# Mutating a minibinder against a bacterial acyl-CoA thioesterase

The starting design was a 65-residue minibinder with four strands and a helix, modelled with its first strand paired along a strand of a bacterial acyl-CoA thioesterase.

Target sequence: MPRDTNQYGTIFGGVILSWIDQAGFVEARRHGAHRWVTAALDRVDFVAPVGLGDIVNFYTRTVRMGTKSVTVEVDVEVDRYATGQCVRVTTATTTMVAVGPDGKAIPFSSPPTATTPETSR

Starting binder: EIIDYDQSQYIININLPEMLAKETIEDENGEEEIIFRLITFKDGEIVEYRYVGKDEKEARKYLER

A model of the two together, with the target as the first chain:
């Protein structure tokens, strides 16, 4: 989205943080169909910019599971549109907590409290 | 407790509101298979989680609008 860049076409770091949060959320949903909220996001150092037209890869790994929470490590790389080179952007660790309909933390092994719309196959 | 799970890959075009998930699954014989799903968000929630095939080149076209 054009308004997510400065005047030089570099994507604001806040936009990347939003996608990191979404990747962590999607990874957490694999452990239980609940709402998941971010409890912590650690160690985010941006070492390369992201530009318009770039393809961004989020490599996620669940590295810890509690009863109500999971911790996801997210490695972020960009495929440069102009060069095709893959460049590291950042690494982050996010802790996601499953919450029930009242917004309180629940064991993610509980029966599903959220639905994921599915289409064919 | 600490559990080491397989890595997943999620891919976006920074200009688009969709995310492509590249998932490794196991079939009934224990063999790994790679599939692709398109994820659409609204207000921070998943509103679509649609299988889009096994061919990475074709799946990535969703990111090339």
């Amino acid at each position: 989205m054009p308004r997510d860049t400065n005047q030089y076409g570099t994507i604001f770091g806040g936009v990347i943080l939003s996608w990191i949060d979404q990747a962590g959320f999607v990874e957490a949903r694999r452990h239980g169909a609940h709402r998941w909220v971010t409890a912590a996001l650690d160690r985010v150092d941006f070492v390369a910019p992201v530009g318009l037209g770039d393809i961004v890869n989020f490599y996620t790994r669940t590295v810890r599971m509690g009863t109500k929470s999971v911790t996801v490590e997210v490695d972020v790389e960009v495929d440069r549109y102009a060069t095709g080179q893959c460049v590291r952007v950042t690494t982050a660790t996010t802790t996601m907590v499953a919450v029930g309909p009242d917004g309180k933390a629940i064991p993610f092994s509980s029966p599903p409290t959220a639905t994921t719309p599915e289409t064919s196959r | 407790e600490i559990i080491d799970y397989d890595q997943s890959q999620y891919i976006i075009n920074i200009n688009l509101p969709e995310m492509l998930a590249k998932e490794t699954i196991e079939d009934e014989n224990g063999e790994e298979e790679i599939i692709f799903r398109l994820i659409t968000f609204k207000d921070g929630e998943i509103v679509e989680y649609r299988y889009v095939g096994k061919d990475e080149k074709e799946a990535r076209k969703y990111l090339e609008r």

Binder S8, Y10, I12 and I14 made backbone hydrogen bonds to target T60, F58, V56 and D54, respectively. Binder M19, I39 and F41 covered the target helix carrying W19, Q22, F25 and V26. At the edges, binder D4 formed a salt bridge with target R61, and the fourth strand met the target's C-terminal tail.

All structures and outcomes here were computed, not measured, with each effect judged by comparing how predicted interfaces scored. The parent sequence means the best design going into each round.

## Round 1: N13H/P17R/I46W

N13H/P17R/I46W scored far below the starting design and gave no reliable pose. Binder N13 had rested on target I55, P17 had grazed target W19, and I46 had sat against target F25 and T116. Crowding by tryptophan or loss of the loop's rigid proline may have been responsible.

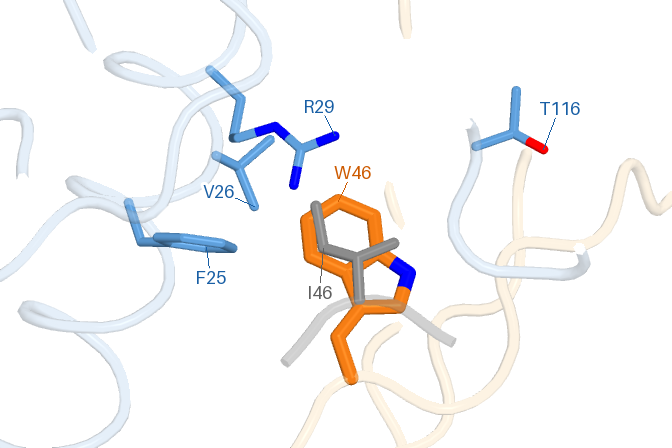
I46W near target F25, V26, R29 and T116, with the old side chain gray, the new one orange and target residues blue. Only one of the repeated predictions is pictured each time, with dashes for its possible hydrogen bonds; some don't hold up in repeat predictions, and the text doesn't count them.

## Round 2: I3L/N15E/T24R

I3L/N15E/T24R scored above the starting design and became the parent sequence. Binder residue 3 moved from target M65 to Y59, E15 settled against target L52 and G53, and R24 brushed target R30. Binder Y5 left target T62 and M65, while binder D6 and Q7 reached target R61, D6 through a salt bridge. The rearranged N-terminal loop may have suited that arginine better, though no single mutation can be credited.

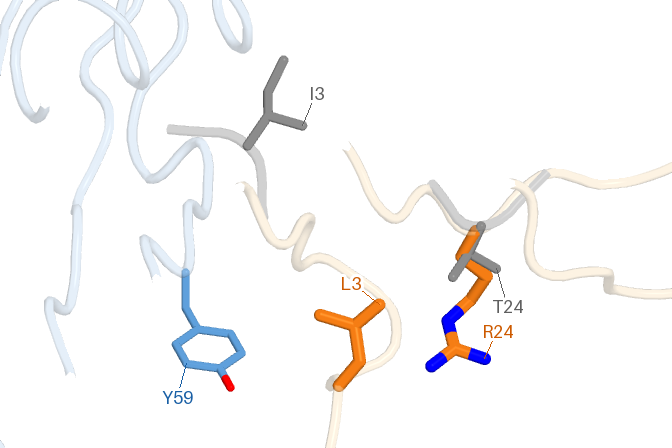
I3L and T24R with target Y59, the old binder overlaid on the new pose.

## Round 3: D4P/Y10F/R60K

With D4P/Y10F/R60K, the score fell below the parent's. Binder F10 kept its backbone pairing but lacked the hydroxyl that had bonded to target E27. The salt bridges from binder D4 and D6 to target R61 disappeared, and K60 lost the arginine's faint contacts. The missing polar interactions were a plausible cause.

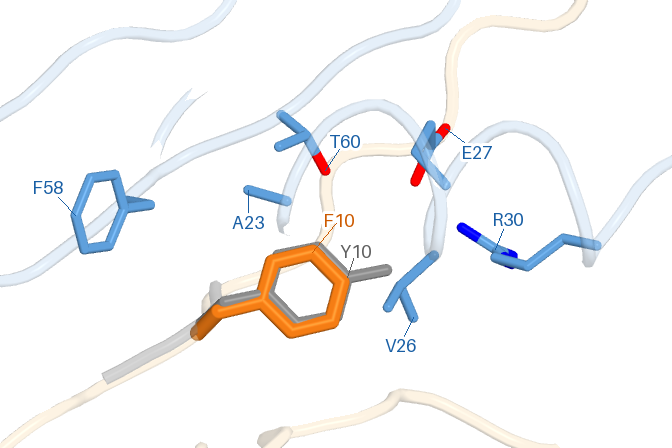
Y10F among target A23, V26, E27, F58 and T60.

## Round 4: E1F/P17I/R50A

E1F/P17I/R50A landed far below the parent, with no dependable placement. The original residues had only skimmed target Y59, W19 and T119, respectively, so contacts did not explain the drop. As in round 1, binder P17 had been replaced, suggesting a role in loop shape.

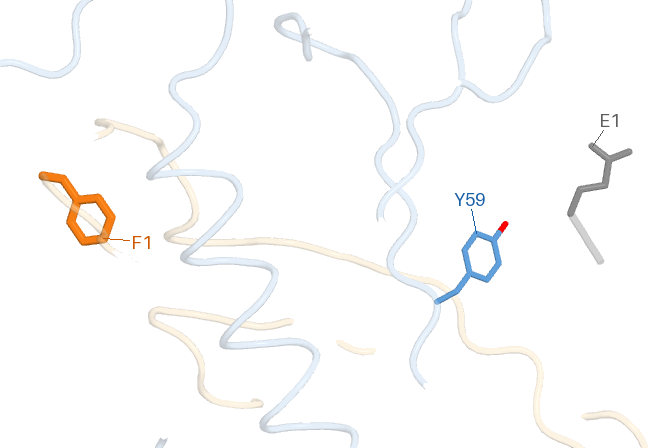
E1F near target Y59, overlaid on the parent's pose.

## Round 5: I12V/I25E/I46L

I12V/I25E/I46L came in above the parent, and all three mutations were carried forward. The smaller binder V12 still touched target W19 and F58 and kept its backbone bond to target V56, though it no longer packed there. Binder L46 held target F25 and traded T116 for P117, while E25 had no stable partner. Elsewhere, binder Y10 gained target A23, and I14 let go of target L52 and D54. Subtle repacking against the helix may have outweighed those losses.

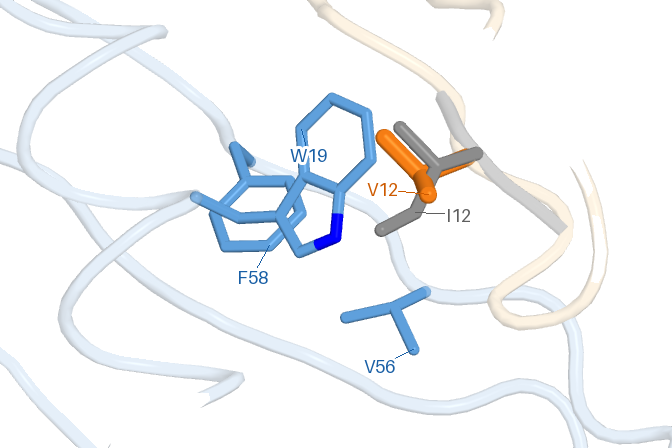
I12V beside target W19, V56 and F58.

## Round 6: V12L/E15R/E33M

V12L/E15R/E33M scored far below the new parent and could not be placed reliably. Leucine, which favors strands less than valine or isoleucine, may have fitted poorly against target W19 and F58. E15R also reversed the charge of a residue that had bonded to the backbone of target G53. Binder E33 had been outside the interface.

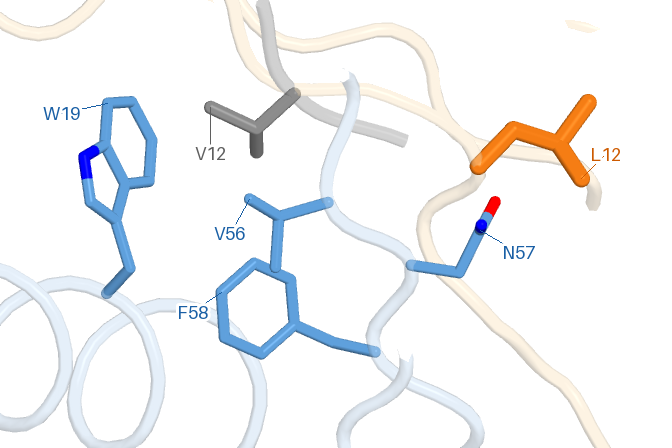
V12L near target W19, V56 and F58, overlaid on the parent's pose.

## Round 7: Q7Y/S8Y/F41M

The score for Q7Y/S8Y/F41M was below the parent's. Binder Y7 spread over target Y59, T60 and R61, but the salt bridges to R61 vanished. Binder Y8 leaned on target R30 without serine's hydrogen bonds to E27 and R30, and M41 lacked phenylalanine's contact with target V26. The added aromatic packing apparently did not compensate.

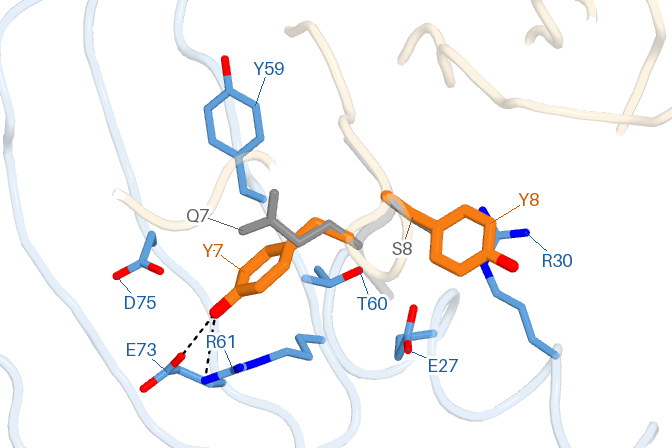
S8Y and Q7Y with target E27, R30, Y59, T60 and R61.

## Round 8: D6G/I14V/P17D

D6G/I14V/P17D dropped far below the parent. Glycine removed a salt bridge to target R61, and binder E23 lost its own to target R30. Binder V14 still met target I11, and D17 still grazed target W19. Beyond the lost charge pairs, adding glycine and removing proline could have loosened both loops.

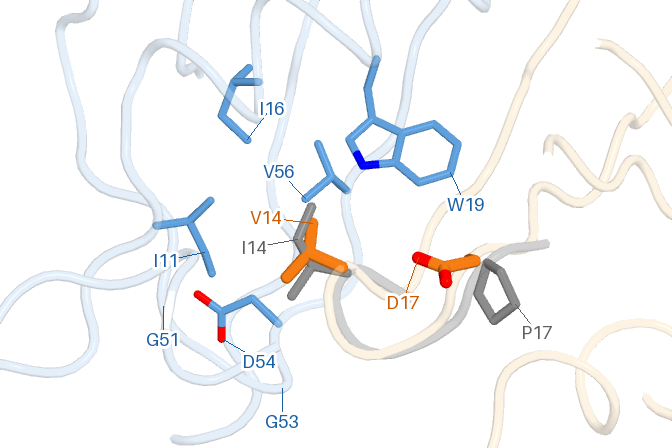
I14V and P17D near target I11, W19 and V56.

## Round 9: D6I/V12K/K42E

D6I/V12K/K42E yielded a score far below the parent's and no trustworthy pose. Binder K12 brought a charge to the hydrophobic site at target W19 and F58, and I6 could not form a salt bridge with target R61. Either seemed a likelier cause than replacing binder K42, which had no lasting contact.

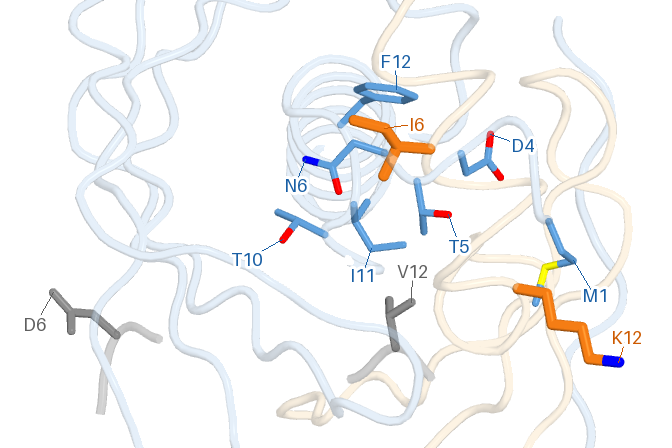
V12K and D6I overlaid on the parent's pose, with target M1, N6, I11 and F12.

## Round 10: E18Y/I35V/E58K

E18Y/I35V/E58K scored about level with the parent, which was retained. Binder residue 18 only brushed target W19 before and after, and residues 35 and 58 stayed off the interface, probably explaining the tolerance. Binder I14 and L46 gained contacts with target V56 and R29, while Y10 lost its bond to target E27 and M19 left target A23.

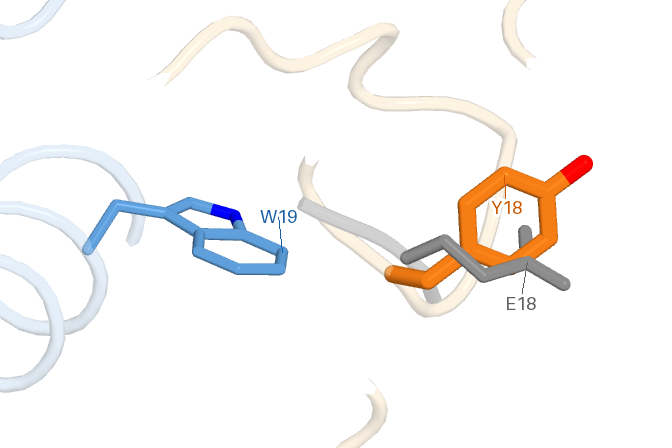
E18Y beside target W19.

## Round 11: D6E/I14Q/R24E

D6E/I14Q/R24E fell far below the parent, leaving the pose uncertain. D6E preserved the charge, but I14Q made the contact with target I11 polar, a plausible cost. Binder R24 had bonded to target R30 through its backbone, so the effect of its charge reversal was harder to read.

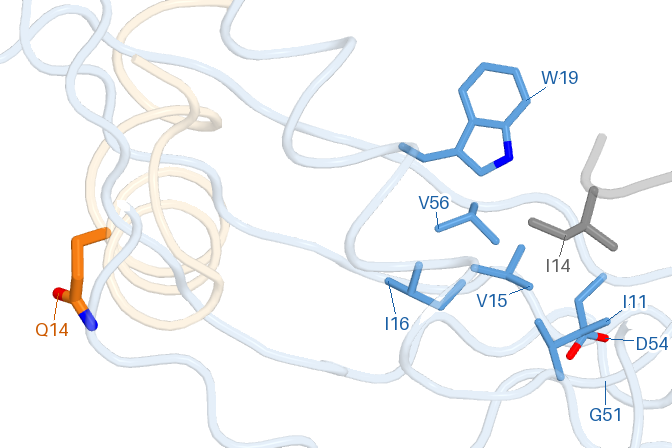
I14Q near target I11, W19 and V56, overlaid on the parent's pose.

## Round 12: S8Y/E15Y/E33W

S8Y/E15Y/E33W scored far below the parent, without a credible pose. Binder S8 had bonded to target E27 and R30, and E15 to target G53. Since a pose had survived S8Y in round 7, the bulky additions at binder positions 15 or 33 probably contributed.

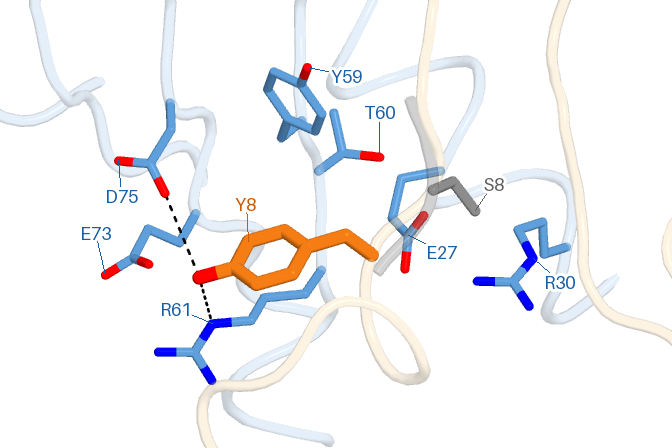
S8Y among target E27, R30 and T60.

## Round 13: E23I/E25P/F41R

For E23I/E25P/F41R, the score was far below the parent's and the placement unresolved. Each mutation had a possible cost. E23I removed the acid paired with target R30, E25P put proline into a binder strand, and F41R swapped the ring lying on target F25 and V26 for a charge.

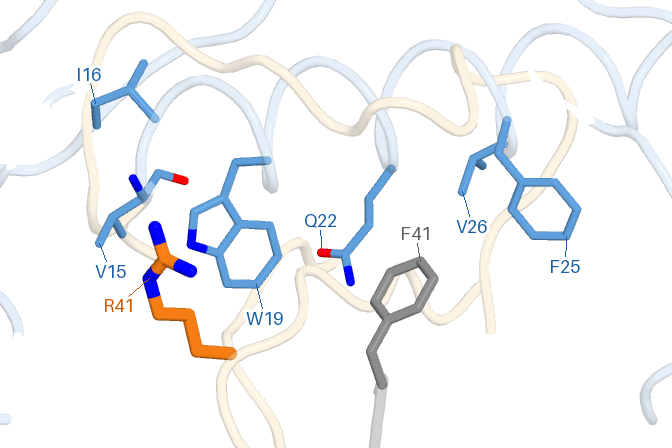
F41R near target Q22, F25 and V26, overlaid on the parent's pose.

## Round 14: D6Q/E15N/Y49G

D6Q/E15N/Y49G came out far below the parent. Binder Q6 lost the salt bridge to target R61, and N15 lost the bond to target G53. Binder Y49 had only skimmed the target, but glycine may have destabilized its strand. Binder L3 and F41 also slipped off target Y59 and F25, respectively.

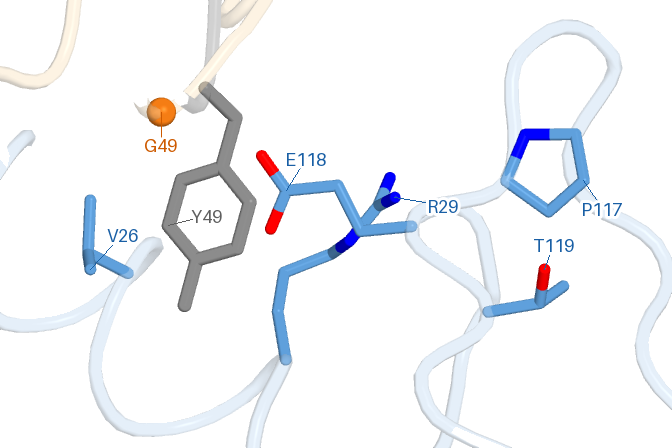
Y49G with target V26, P117, E118 and T119.

## Round 15: I11V/G44A/Y49A

I11V/G44A/Y49A scored far below the parent and produced no convincing pose. All three binder residues had touched the target only lightly, so contacts offered little explanation. The binder's own fold may have depended on the loop glycine or on the tyrosine.

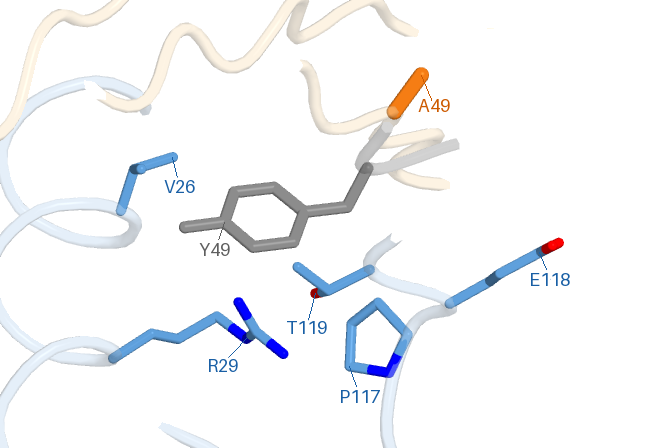
Y49A near target V26, P117 and E118, overlaid on the parent's pose.

## Round 16: Y10Q/M19V/R50Y

Y10Q/M19V/R50Y sank far below the parent, with no reliable complex. Binder Y10 had covered target A23, V26 and T60, and M19 had reached target W19, Q22 and A23, whereas R50 was peripheral. Glutamine and the shorter valine probably could not cover that helix face as well.

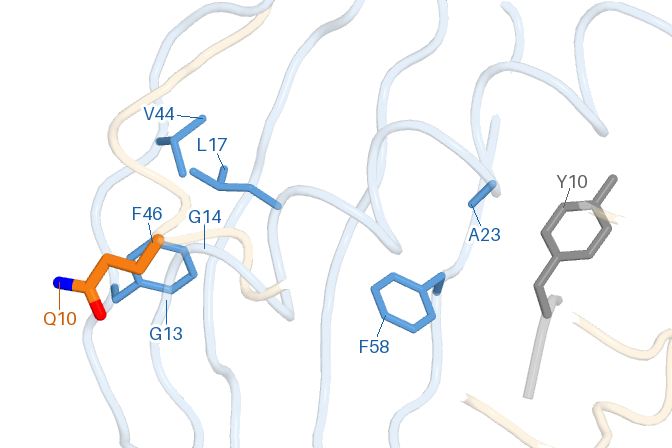
Y10Q near target A23 and F58, overlaid on the parent's pose.

## Round 17: Q9S/R24I/N29D

Q9S/R24I/N29D left the score far below the parent's and the pose in doubt. Binder Q9 had hydrogen-bonded to target N57 and Y59, a span serine was likely too short for. Binder R24 was also replaced, as in round 11, and remained another suspect. Binder N29 had made no stable contact.

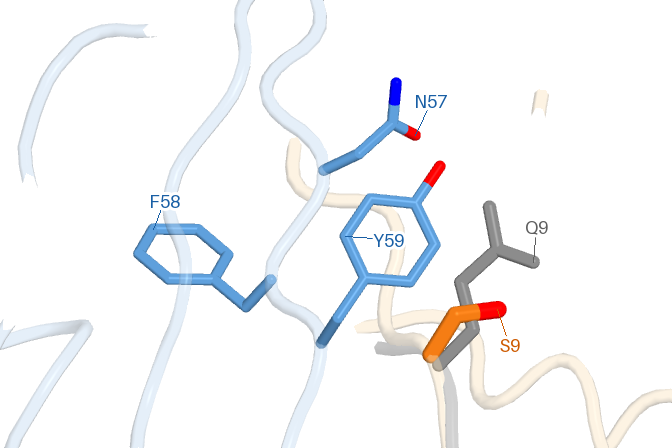
Q9S beside target N57, F58 and Y59.

## Round 18: Y10R/V12L/E18D

Y10R/V12L/E18D scored far below the parent and lacked a dependable pose. Arginine replaced the ring against target A23 and V26, and V12L recurred from round 6. These central strand mutations were likelier causes than E18D, at a position that had accepted tyrosine.

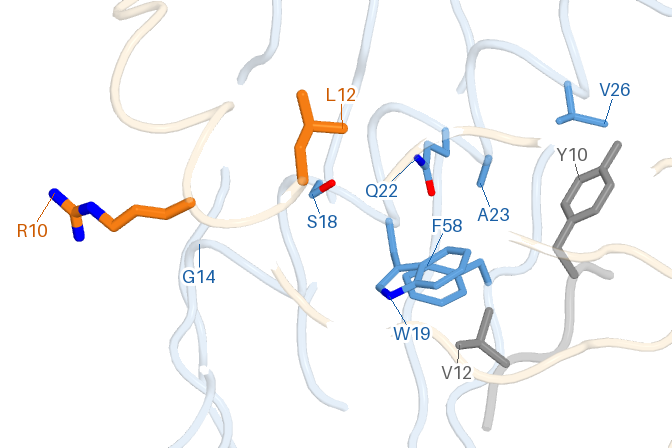
Y10R and V12L near target W19, A23, V26 and F58, overlaid on the parent's pose.

## Round 19: D6L/Y51H/R60E

D6L/Y51H/R60E came in far below the parent, with no settled placement. Leucine could not keep binder D6's salt bridge to target R61, and histidine offered a smaller ring to target S120 and R121. Either may have mattered, as may the charge reversal at binder R60, which had only grazed target N57.

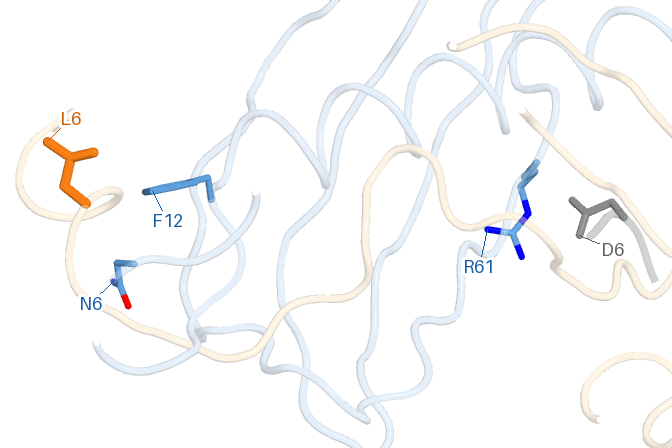
D6L overlaid on the parent's pose, with target N6, F12 and R61.

## The resulting design

The best design came from round 5 and carried I3L/I12V/N15E/T24R/I25E/I46L. It scored far above the starting design, and its interface was predicted with confidence.

Final binder: EILDYDQSQYIVNIELPEMLAKEREEDENGEEEIIFRLITFKDGELVEYRYVGKDEKEARKYLER

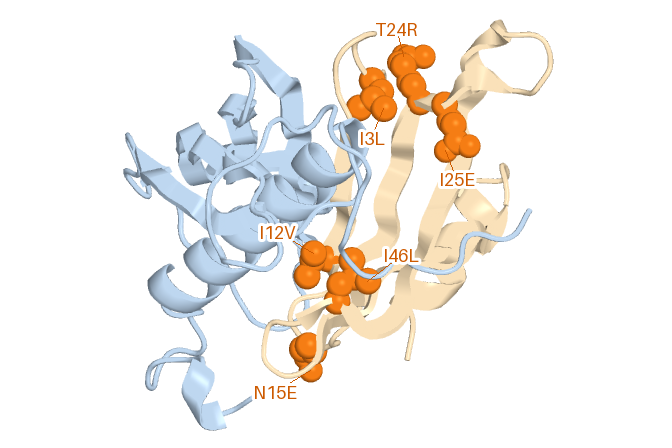
The whole final complex, with the target pale blue, the binder pale orange and side chains changed from the start as orange spheres.

## What this target wants from a binder

The predictions favored a strand paired with target V56, F58 and T60. Along it, they preferred a small hydrogen-bonding binder S8 for target E27 and R30, a longer polar Q9 for target N57 and Y59, an aromatic Y10 over target A23 and V26, and a beta-branched hydrophobic residue 12 against target W19 and F58. Binder M19, I39, F41 and L46 supplied nonpolar cover for the target helix, as I14 did for target I11.

Around that core, the predictions favored acids: binder D4 and D6 for target R61, E23 for target R30, and E15 for the backbone of target G53.

They disfavored charged or polar replacements in the hydrophobic core, bulk at binder position 8, leucine at 12, and proline or glycine substitutions within strands. Every variant replacing binder D6, P17 or Y49 scored far below its parent, even though the last two made only light contact. Because mutations always came in groups, these preferences remain inferences about individual positions.